The target is a DUF4240 domain-containing protein from Bacillota, and the sequence used here may represent just one domain of it.

Target sequence: MSNDLKMDENEFWKIIDMFDWEHEGDDETVLEEAVNYLSKKSNEEIFAFEDMLSKLLYDLDGVEYAKNIGEYSYVDEEEFFSVDNFLYARCMVIANGRDFYYHVLQHPEEMPKDMEFESLLSISREAYEQKNDEDFDYLPKFDYETYSNKSKWTG

Starting binder, an 88-residue miniprotein: MSSSSSSKKERRRQNMKIIRGLFELKEYELSPELEAAIYNIVAELVKQNPDKEKLLELVAYAIEVAEEEGQEEVAEGLIEIYKEIKAR

Here is the predicted structure of the unmutated complex.
Amino acid sequence: MSNDLKMDENEFWKIIDMFDWEHEGDDETVLEEAVNYLSKKSNEEIFAFEDMLSKLLYDLDGVEYAKNIGEYSYVDEEEFFSVDNFLYARCMVIANGRDFYYHVLQHPEEMPKDMEFESLLSISREAYEQKNDEDFDYLPKFDYETYSNKSKWTG
Amino acid sequence: MSSSSSSKKERRRQNMKIIRGLFELKEYELSPELEAAIYNIVAELVKQNPDKEKLLELVAYAIEVAEEEGQEEVAEGLIEIYKEIKAR
Repeated sequence: MSNDLKMDENEFWKIIDMFDWEHEGDDETVLEEAVNYLSKKSNEEIFAFEDMLSKLLYDLDGVEYAKNIGEYSYVDEEEFFSVDNFLYARCMVIANGRDFYYHVLQHPEEMPKDMEFESLLSISREAYEQKNDEDFDYLPKFDYETYSNKSKWTG
Repeated sequence: MSSSSSSKKERRRQNMKIIRGLFELKEYELSPELEAAIYNIVAELVKQNPDKEKLLELVAYAIEVAEEEGQEEVAEGLIEIYKEIKAR
């Protein structure tokens, strides 16, 4: 449990559950309700959403997940590995909801193969800029860039 | 005569939707056997190239378990998933 996370996890997943998958393929429309909802919250709540998102991505940042994303999965240091595709696959795990997220967290071999949802990373920025008409430059509490969770890559 | 690459990507998106539906069935308090049957469907759905006949077999088994246990709502949900996969 991270004491630094200010967003209630139930609130986070409520926001994720706003995604309108009937418009799959049009990410702006899929995310619209969530972005609008979040844009009506305080700046601190927008930052808290970003912090929770960063924690959930960080917890999936490991070799056991990276080797199971389909084409260009991690094999070893000599093979091509798409660090961006891995990040976007982790985004899809979160976007598909709480139950799927915790299932994959406990069963790394069940990462969805050749799936991505990069647009998840834009929600906080879009909400903040819609609300404030200012650039979003917040740095989240967890670094979700691939390899940041060092204990999950080498032990 | 296989589908186009965009159709394959569409198929994967449909599979993620099915996974969301399968996890909604957990609201009915599943037996360990039924839960395992559902997880086996999920494991196939996440694969790079899920096999249609394998999926139908896995879903049919889960339906049978749900019916034997009297889980009518779960069985109905699984039957709708079966029909969707069958129609592919």

The site on the target combines a helical surface (N96, D99, F100 and H103) with loops that carry W21, E24, G25, G70, E71 and the stretch from E109 to M115. Nothing here is measured in a binding experiment: every structure and outcome is computed. Each candidate is made from the best design so far, called the reference, and compared with it. The starting binder is the first reference.

## Candidate 1

What does R12Q, in the binder's first helix, do to the design?

Prediction: It is expected to be a weaker binder. The binder's R12 lies against target D114 and M115 and forms a salt bridge with D114. Glutamine still touches M115 and hydrogen bonds to the backbone of D114, but it has no charge to pair with the aspartate. Binder M16 also loses its contacts with target N96, F100 and P112. New contacts, from binder R13 to target D27 and binder M16 to target W21, apparently do not compensate. The edit is dropped.

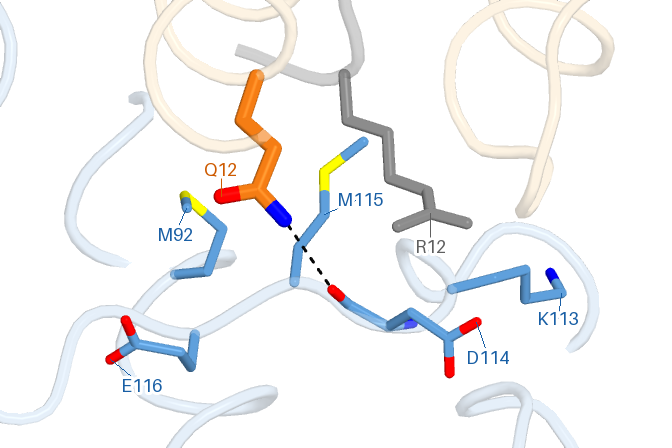
R12Q near target K113, D114 and M115, with the old side chain in gray, the new one in orange and target residues in blue. Dashes in these pictures mark polar contacts in a single prediction; only those that persist from model to model count as bonds in the text.

## Candidate 2

How does the binder fare with V46A, in its second helix?

Prediction: This candidate ranks higher. Valine touches target F100, E110 and P112, while its backbone hydrogen bonds to K113. Alanine keeps only the E110 contact and the hydrogen bond, and binder M16 and Q48 give up some contacts too. Lost contacts do not explain a gain, though a smaller side chain may let the helix settle more comfortably against the target loop. V46A enters the reference.

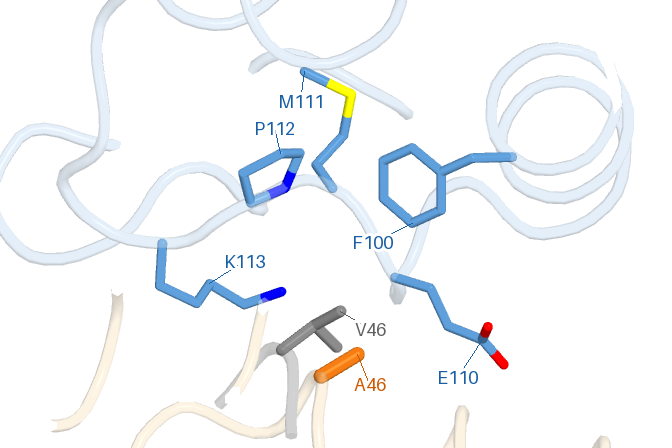
V46A beside target F100, E110, P112 and K113.

## Candidate 3

What follows from V42N, one turn earlier in the same helix?

Prediction: The design comes out far behind in the prediction, with no reliable bound arrangement. Binder V42 only grazes target H103 and E110. Asparagine is polar and less suited to a helix, so it may disturb the local structure, but such light contacts leave the cause uncertain. Valine stays.

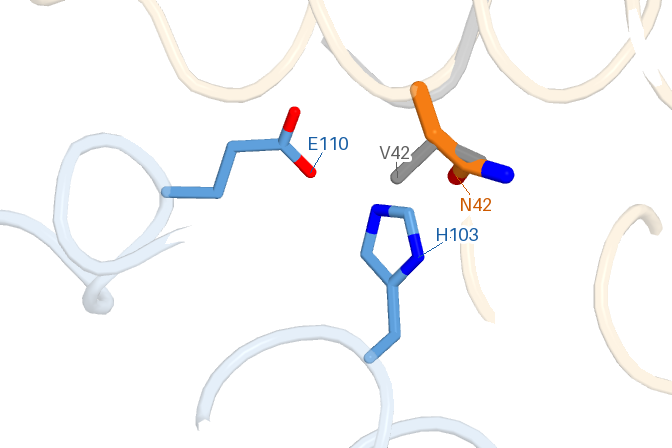
V42N, overlaid on the earlier design's pose, near target H103 and E110.

## Candidate 4

What is the effect of R20Q in the first helix?

Prediction: A much weaker binder is expected, and its position on the target becomes uncertain. Binder R20 rests against target W21 and N96 and hydrogen bonds to N96. Arginine offers a long chain and a flat, charged tip, a good match for an aromatic ring in acidic surroundings. The shorter, neutral glutamine probably cannot fill that role. The reference keeps R20.

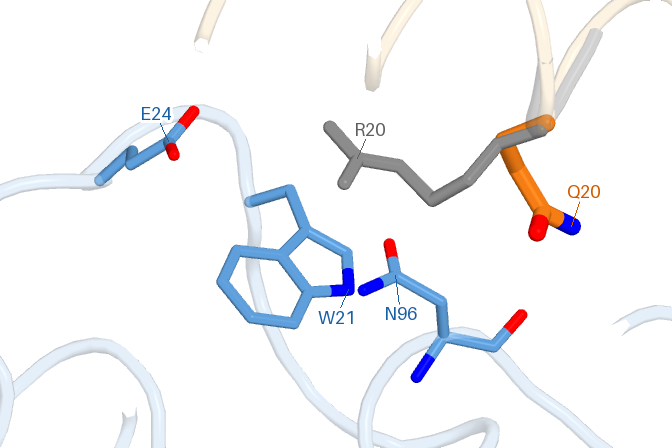
R20Q, superimposed on the earlier design's pose, with target W21, E24 and N96.

## Candidate 5

Where does M16W, also in the first helix, leave the design?

Prediction: It ranks far lower. Binder M16 fits among target N96, F100, P112 and M115, a largely nonpolar patch. Tryptophan still reaches F100, P112 and M115 but loses N96, and a salt bridge between binder R13 and target E24 disappears. The rigid, bulky ring likely fits this space less well than flexible methionine. The edit is not kept.

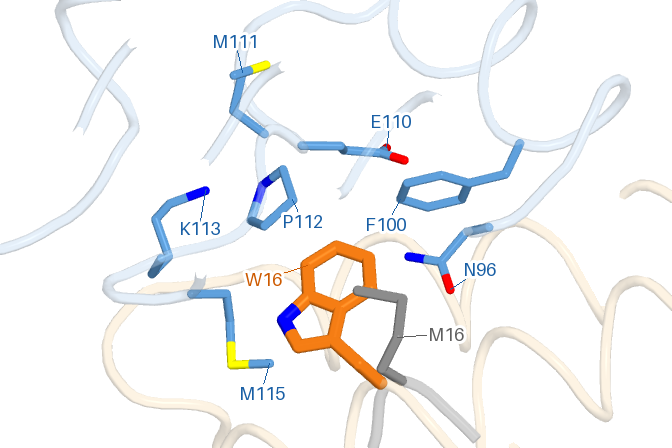
M16W among target N96, F100, P112 and M115.

## Candidate 6

What happens with A46P in the second helix?

Prediction: This one falls far behind in the prediction and has no dependable placement on the target. Binder A46 touches target E110 and makes a backbone hydrogen bond to K113. Proline lacks a backbone NH and tends to distort helices, so it may upset the geometry that holds this segment against the loop. Alanine remains.

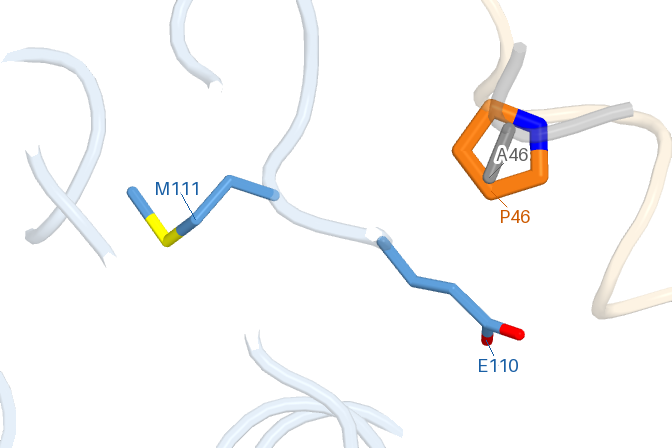
A46P next to target E110 and M111.

## Candidate 7

How does K47I, in the loop after the second helix, compare with the reference?

Prediction: It is expected to be a much weaker binder. Binder K47 merely brushes target K113, and isoleucine makes no lasting contact with the target. The neighboring binder Q48, however, loses its hydrogen bond to target D114. A branched, nonpolar residue may reshape the loop and pull Q48 out of place. The reference is unchanged.

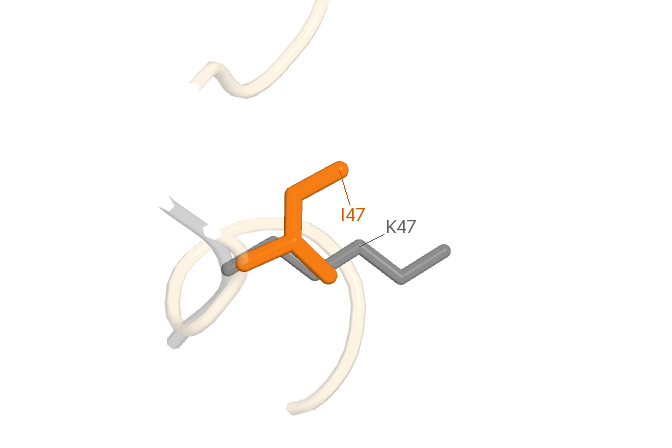
K47I, with no target residue close enough to be drawn.

## Candidate 8

What comes of M1S/K8Y, at the binder's N-terminus and in its first helix?

Prediction: The candidate ranks about level with the reference. Position 1 has no persistent target contact as methionine or serine, and neither does K8. The new tyrosine lies against target D114 and hydrogen bonds to it. Meanwhile, binder R12 loses its packing and salt bridge with D114, and binder R13 its salt bridge with target E24. Gains and losses may roughly cancel. Neither edit is carried forward.

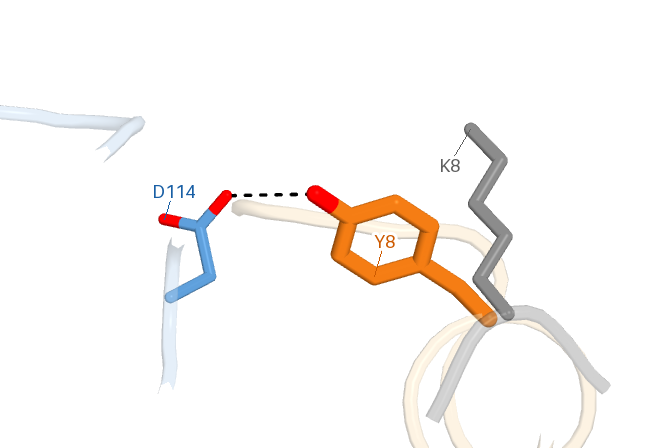
K8Y beside target D114.

## Candidate 9

How does F23V/V42Q, with an edit in each of the first two helices, turn out?

Prediction: It ranks far lower, and no trustworthy complex emerges. Binder F23 spreads its ring over target D99, F100 and H103, a surface that valine is probably too short to cover. Glutamine at 42 puts a longer, polar side chain where valine lightly touched target H103 and E110. Either edit could be responsible, and both are discarded.

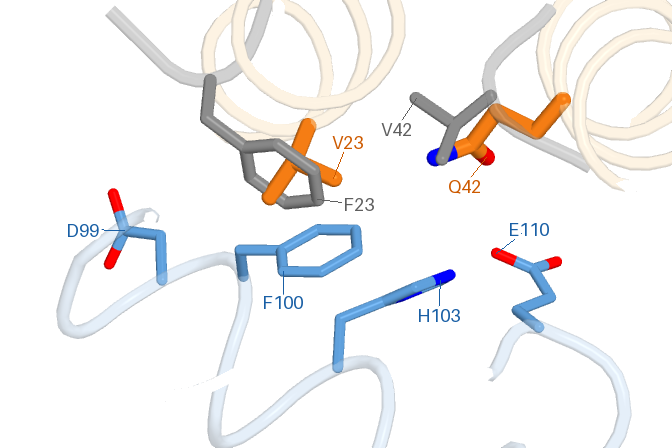
F23V/V42Q with target D99, F100, H103 and E110.

## Candidate 10

What does V42M do in the second helix?

Prediction: The design is expected to be a far weaker binder, with no settled position on the target. Methionine is nonpolar and comfortable in helices, so polarity or helix preference alone cannot explain both this result and V42N. The position may need valine's compact, branched shape, although its faint contacts with target H103 and E110 do not show why. V42 is retained.

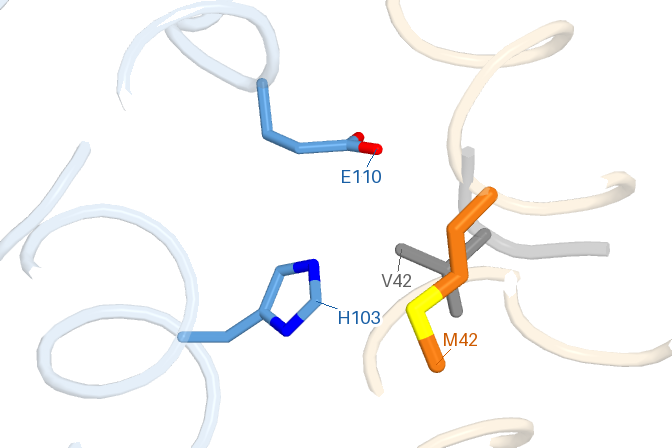
V42M near target H103 and E110.

## Candidate 11

What is the outcome of M16A/A46R, in the first and second helices?

Prediction: The pair comes out far behind in the prediction, without a reliable pose. Alanine at 16 removes most of the side chain that meets target N96, F100, P112 and M115. Arginine at 46 adds bulk where the binder approaches target E110 and K113. A cavity, crowding or both could be at work, and this candidate cannot separate them. Neither edit is kept.

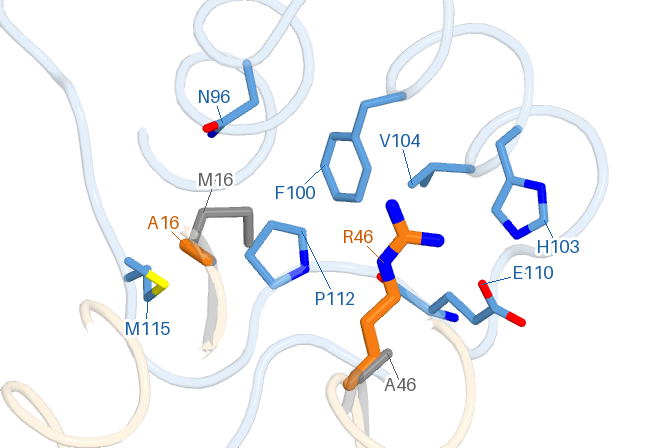
M16A/A46R, laid over the earlier design's pose, with target N96, F100, E110, P112 and M115.

## Candidate 12

How does the design respond to N49R, in the loop after the second helix?

Prediction: It is expected to be a stronger binder. Neither asparagine nor arginine holds a steady contact with the target, so the interface gives no direct explanation. Added positive charge might suit this acidic target at a distance, or the edit might steady the binder's loop. N49R joins V46A in the reference.

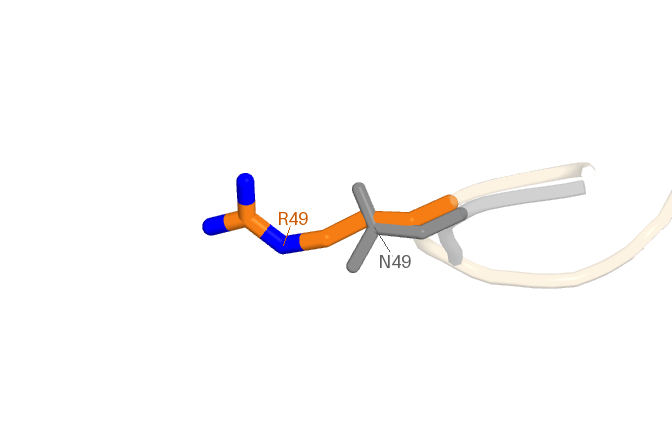
N49R, with no target residue near enough to appear.

## Candidate 13

What results from Y39E/K83E, in the second and fourth helices?

Prediction: This candidate comes out ahead in the prediction. Binder Y39 lies against target H103, and glutamate keeps that contact, so an aromatic ring seems unnecessary here. Position 83 makes no regular target contact before or after. Binder E27 now sits near target D99, a pairing of like charges that would normally be unfavorable. The contacts leave the gain unexplained, and neither edit can be credited alone. Both enter the reference.

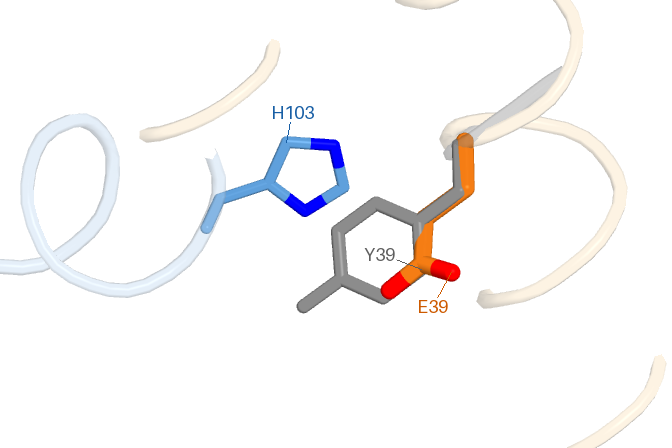
Y39E beside target H103.

## Candidate 14

What does A46V, restoring the starting residue, do in the present reference?

Prediction: It ranks much lower. Valine keeps the contact with target E110 but loses the backbone hydrogen bond to K113, although binder Q48 now touches K113. Valine did allow that bond in the starting design, so its effect seems to depend on the surrounding sequence. Both comparisons favor alanine, plausibly because space here is tight. A46 stays.

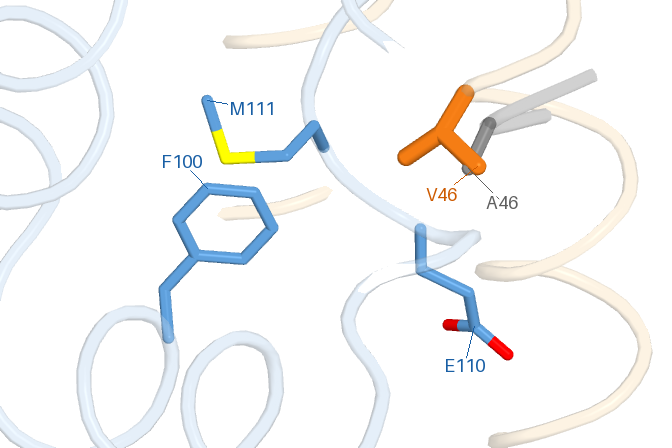
A46V near target F100, E110 and M111.

## Candidate 15

How does K8Y fare by itself in the first helix?

Prediction: A weaker binder is expected. Where lysine had no lasting contact, tyrosine again touches and hydrogen bonds to target D114, and binder Q48 gains a contact with target K113. Binder R12 again loses its salt bridge to D114, suggesting that the two side chains compete for the aspartate. The reference has changed since candidate 8, so the different outcome cannot be assigned to M1S. The edit is dropped.

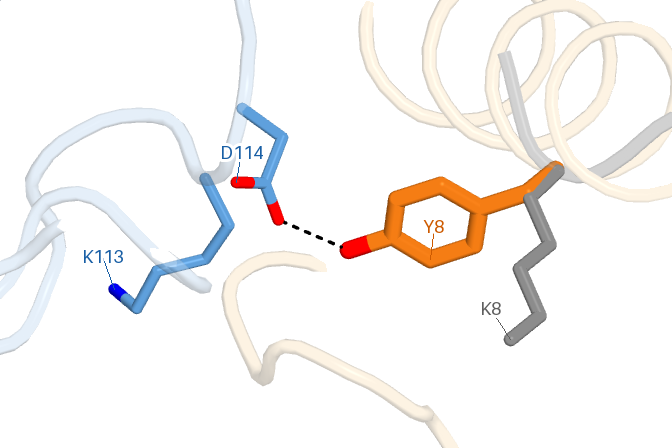
K8Y with target K113 and D114.

## Candidate 16

What is the effect of F23L in the first helix?

Prediction: The design lands far behind in the prediction. Leucine touches the same target residues as phenylalanine, D99, F100 and H103, while binder E39 loses its contact with H103. Reaching the same neighbors is apparently not enough: a broad, flat ring probably fits against F100 and H103 better than a branched chain. F23 is kept.

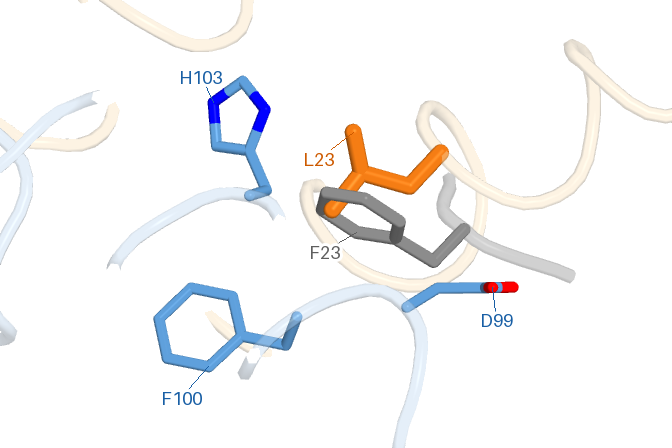
F23L against target D99, F100 and H103.

## The final design

The best design overall is candidate 13, which carries Y39E/V46A/N49R/K83E. It ranks far higher than the starting binder, and its interface is predicted with confidence.

Final sequence: MSSSSSSKKERRRQNMKIIRGLFELKEYELSPELEAAIENIVAELAKQRPDKEKLLELVAYAIEVAEEEGQEEVAEGLIEIYEEIKAR

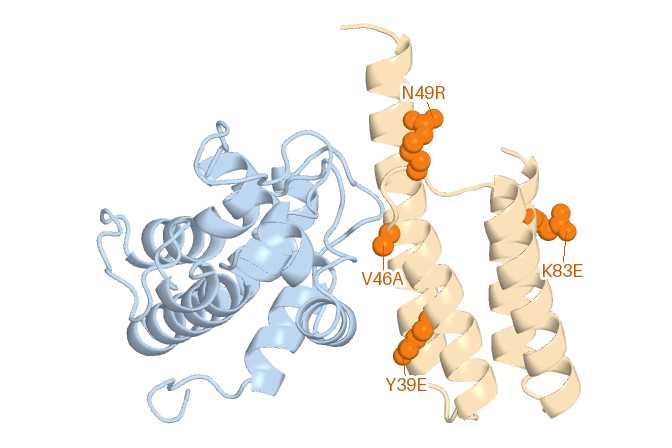
The whole final complex, with the target in pale blue, the binder in pale orange and the side chains that differ from the start as orange spheres.

## What this target wants from a binder

The predictions favor a first helix with nonpolar side chains gathered around target F100 and an arginine on either side of the methionine among them. That flexible M16 fits against target N96, F100, P112 and M115, and an aromatic F23 covers D99, F100 and H103. Binder R12 forms a salt bridge with target D114, while R20 meets target W21 and N96 and, in the final model, pairs with E24. Binder I19 touches F100 and R13 touches target E24, though neither position is varied.

In the second helix, the predictions favor compact side chains: valine at 42, and alanine at 46, where the backbone hydrogen bonds to target K113. In the following loop they favor K47, a Q48 able to reach target D114, and arginine at 49. Glutamates at 39 and 83 are supported only as a pair.

The changes that the predictions disfavor are glutamine in place of R12 or R20, tryptophan at 16, leucine at 23, asparagine or methionine at 42, valine or proline at 46, and isoleucine at 47. Tyrosine at 8 brings no predicted benefit, apparently because its new contact with target D114 displaces the salt bridge from binder R12.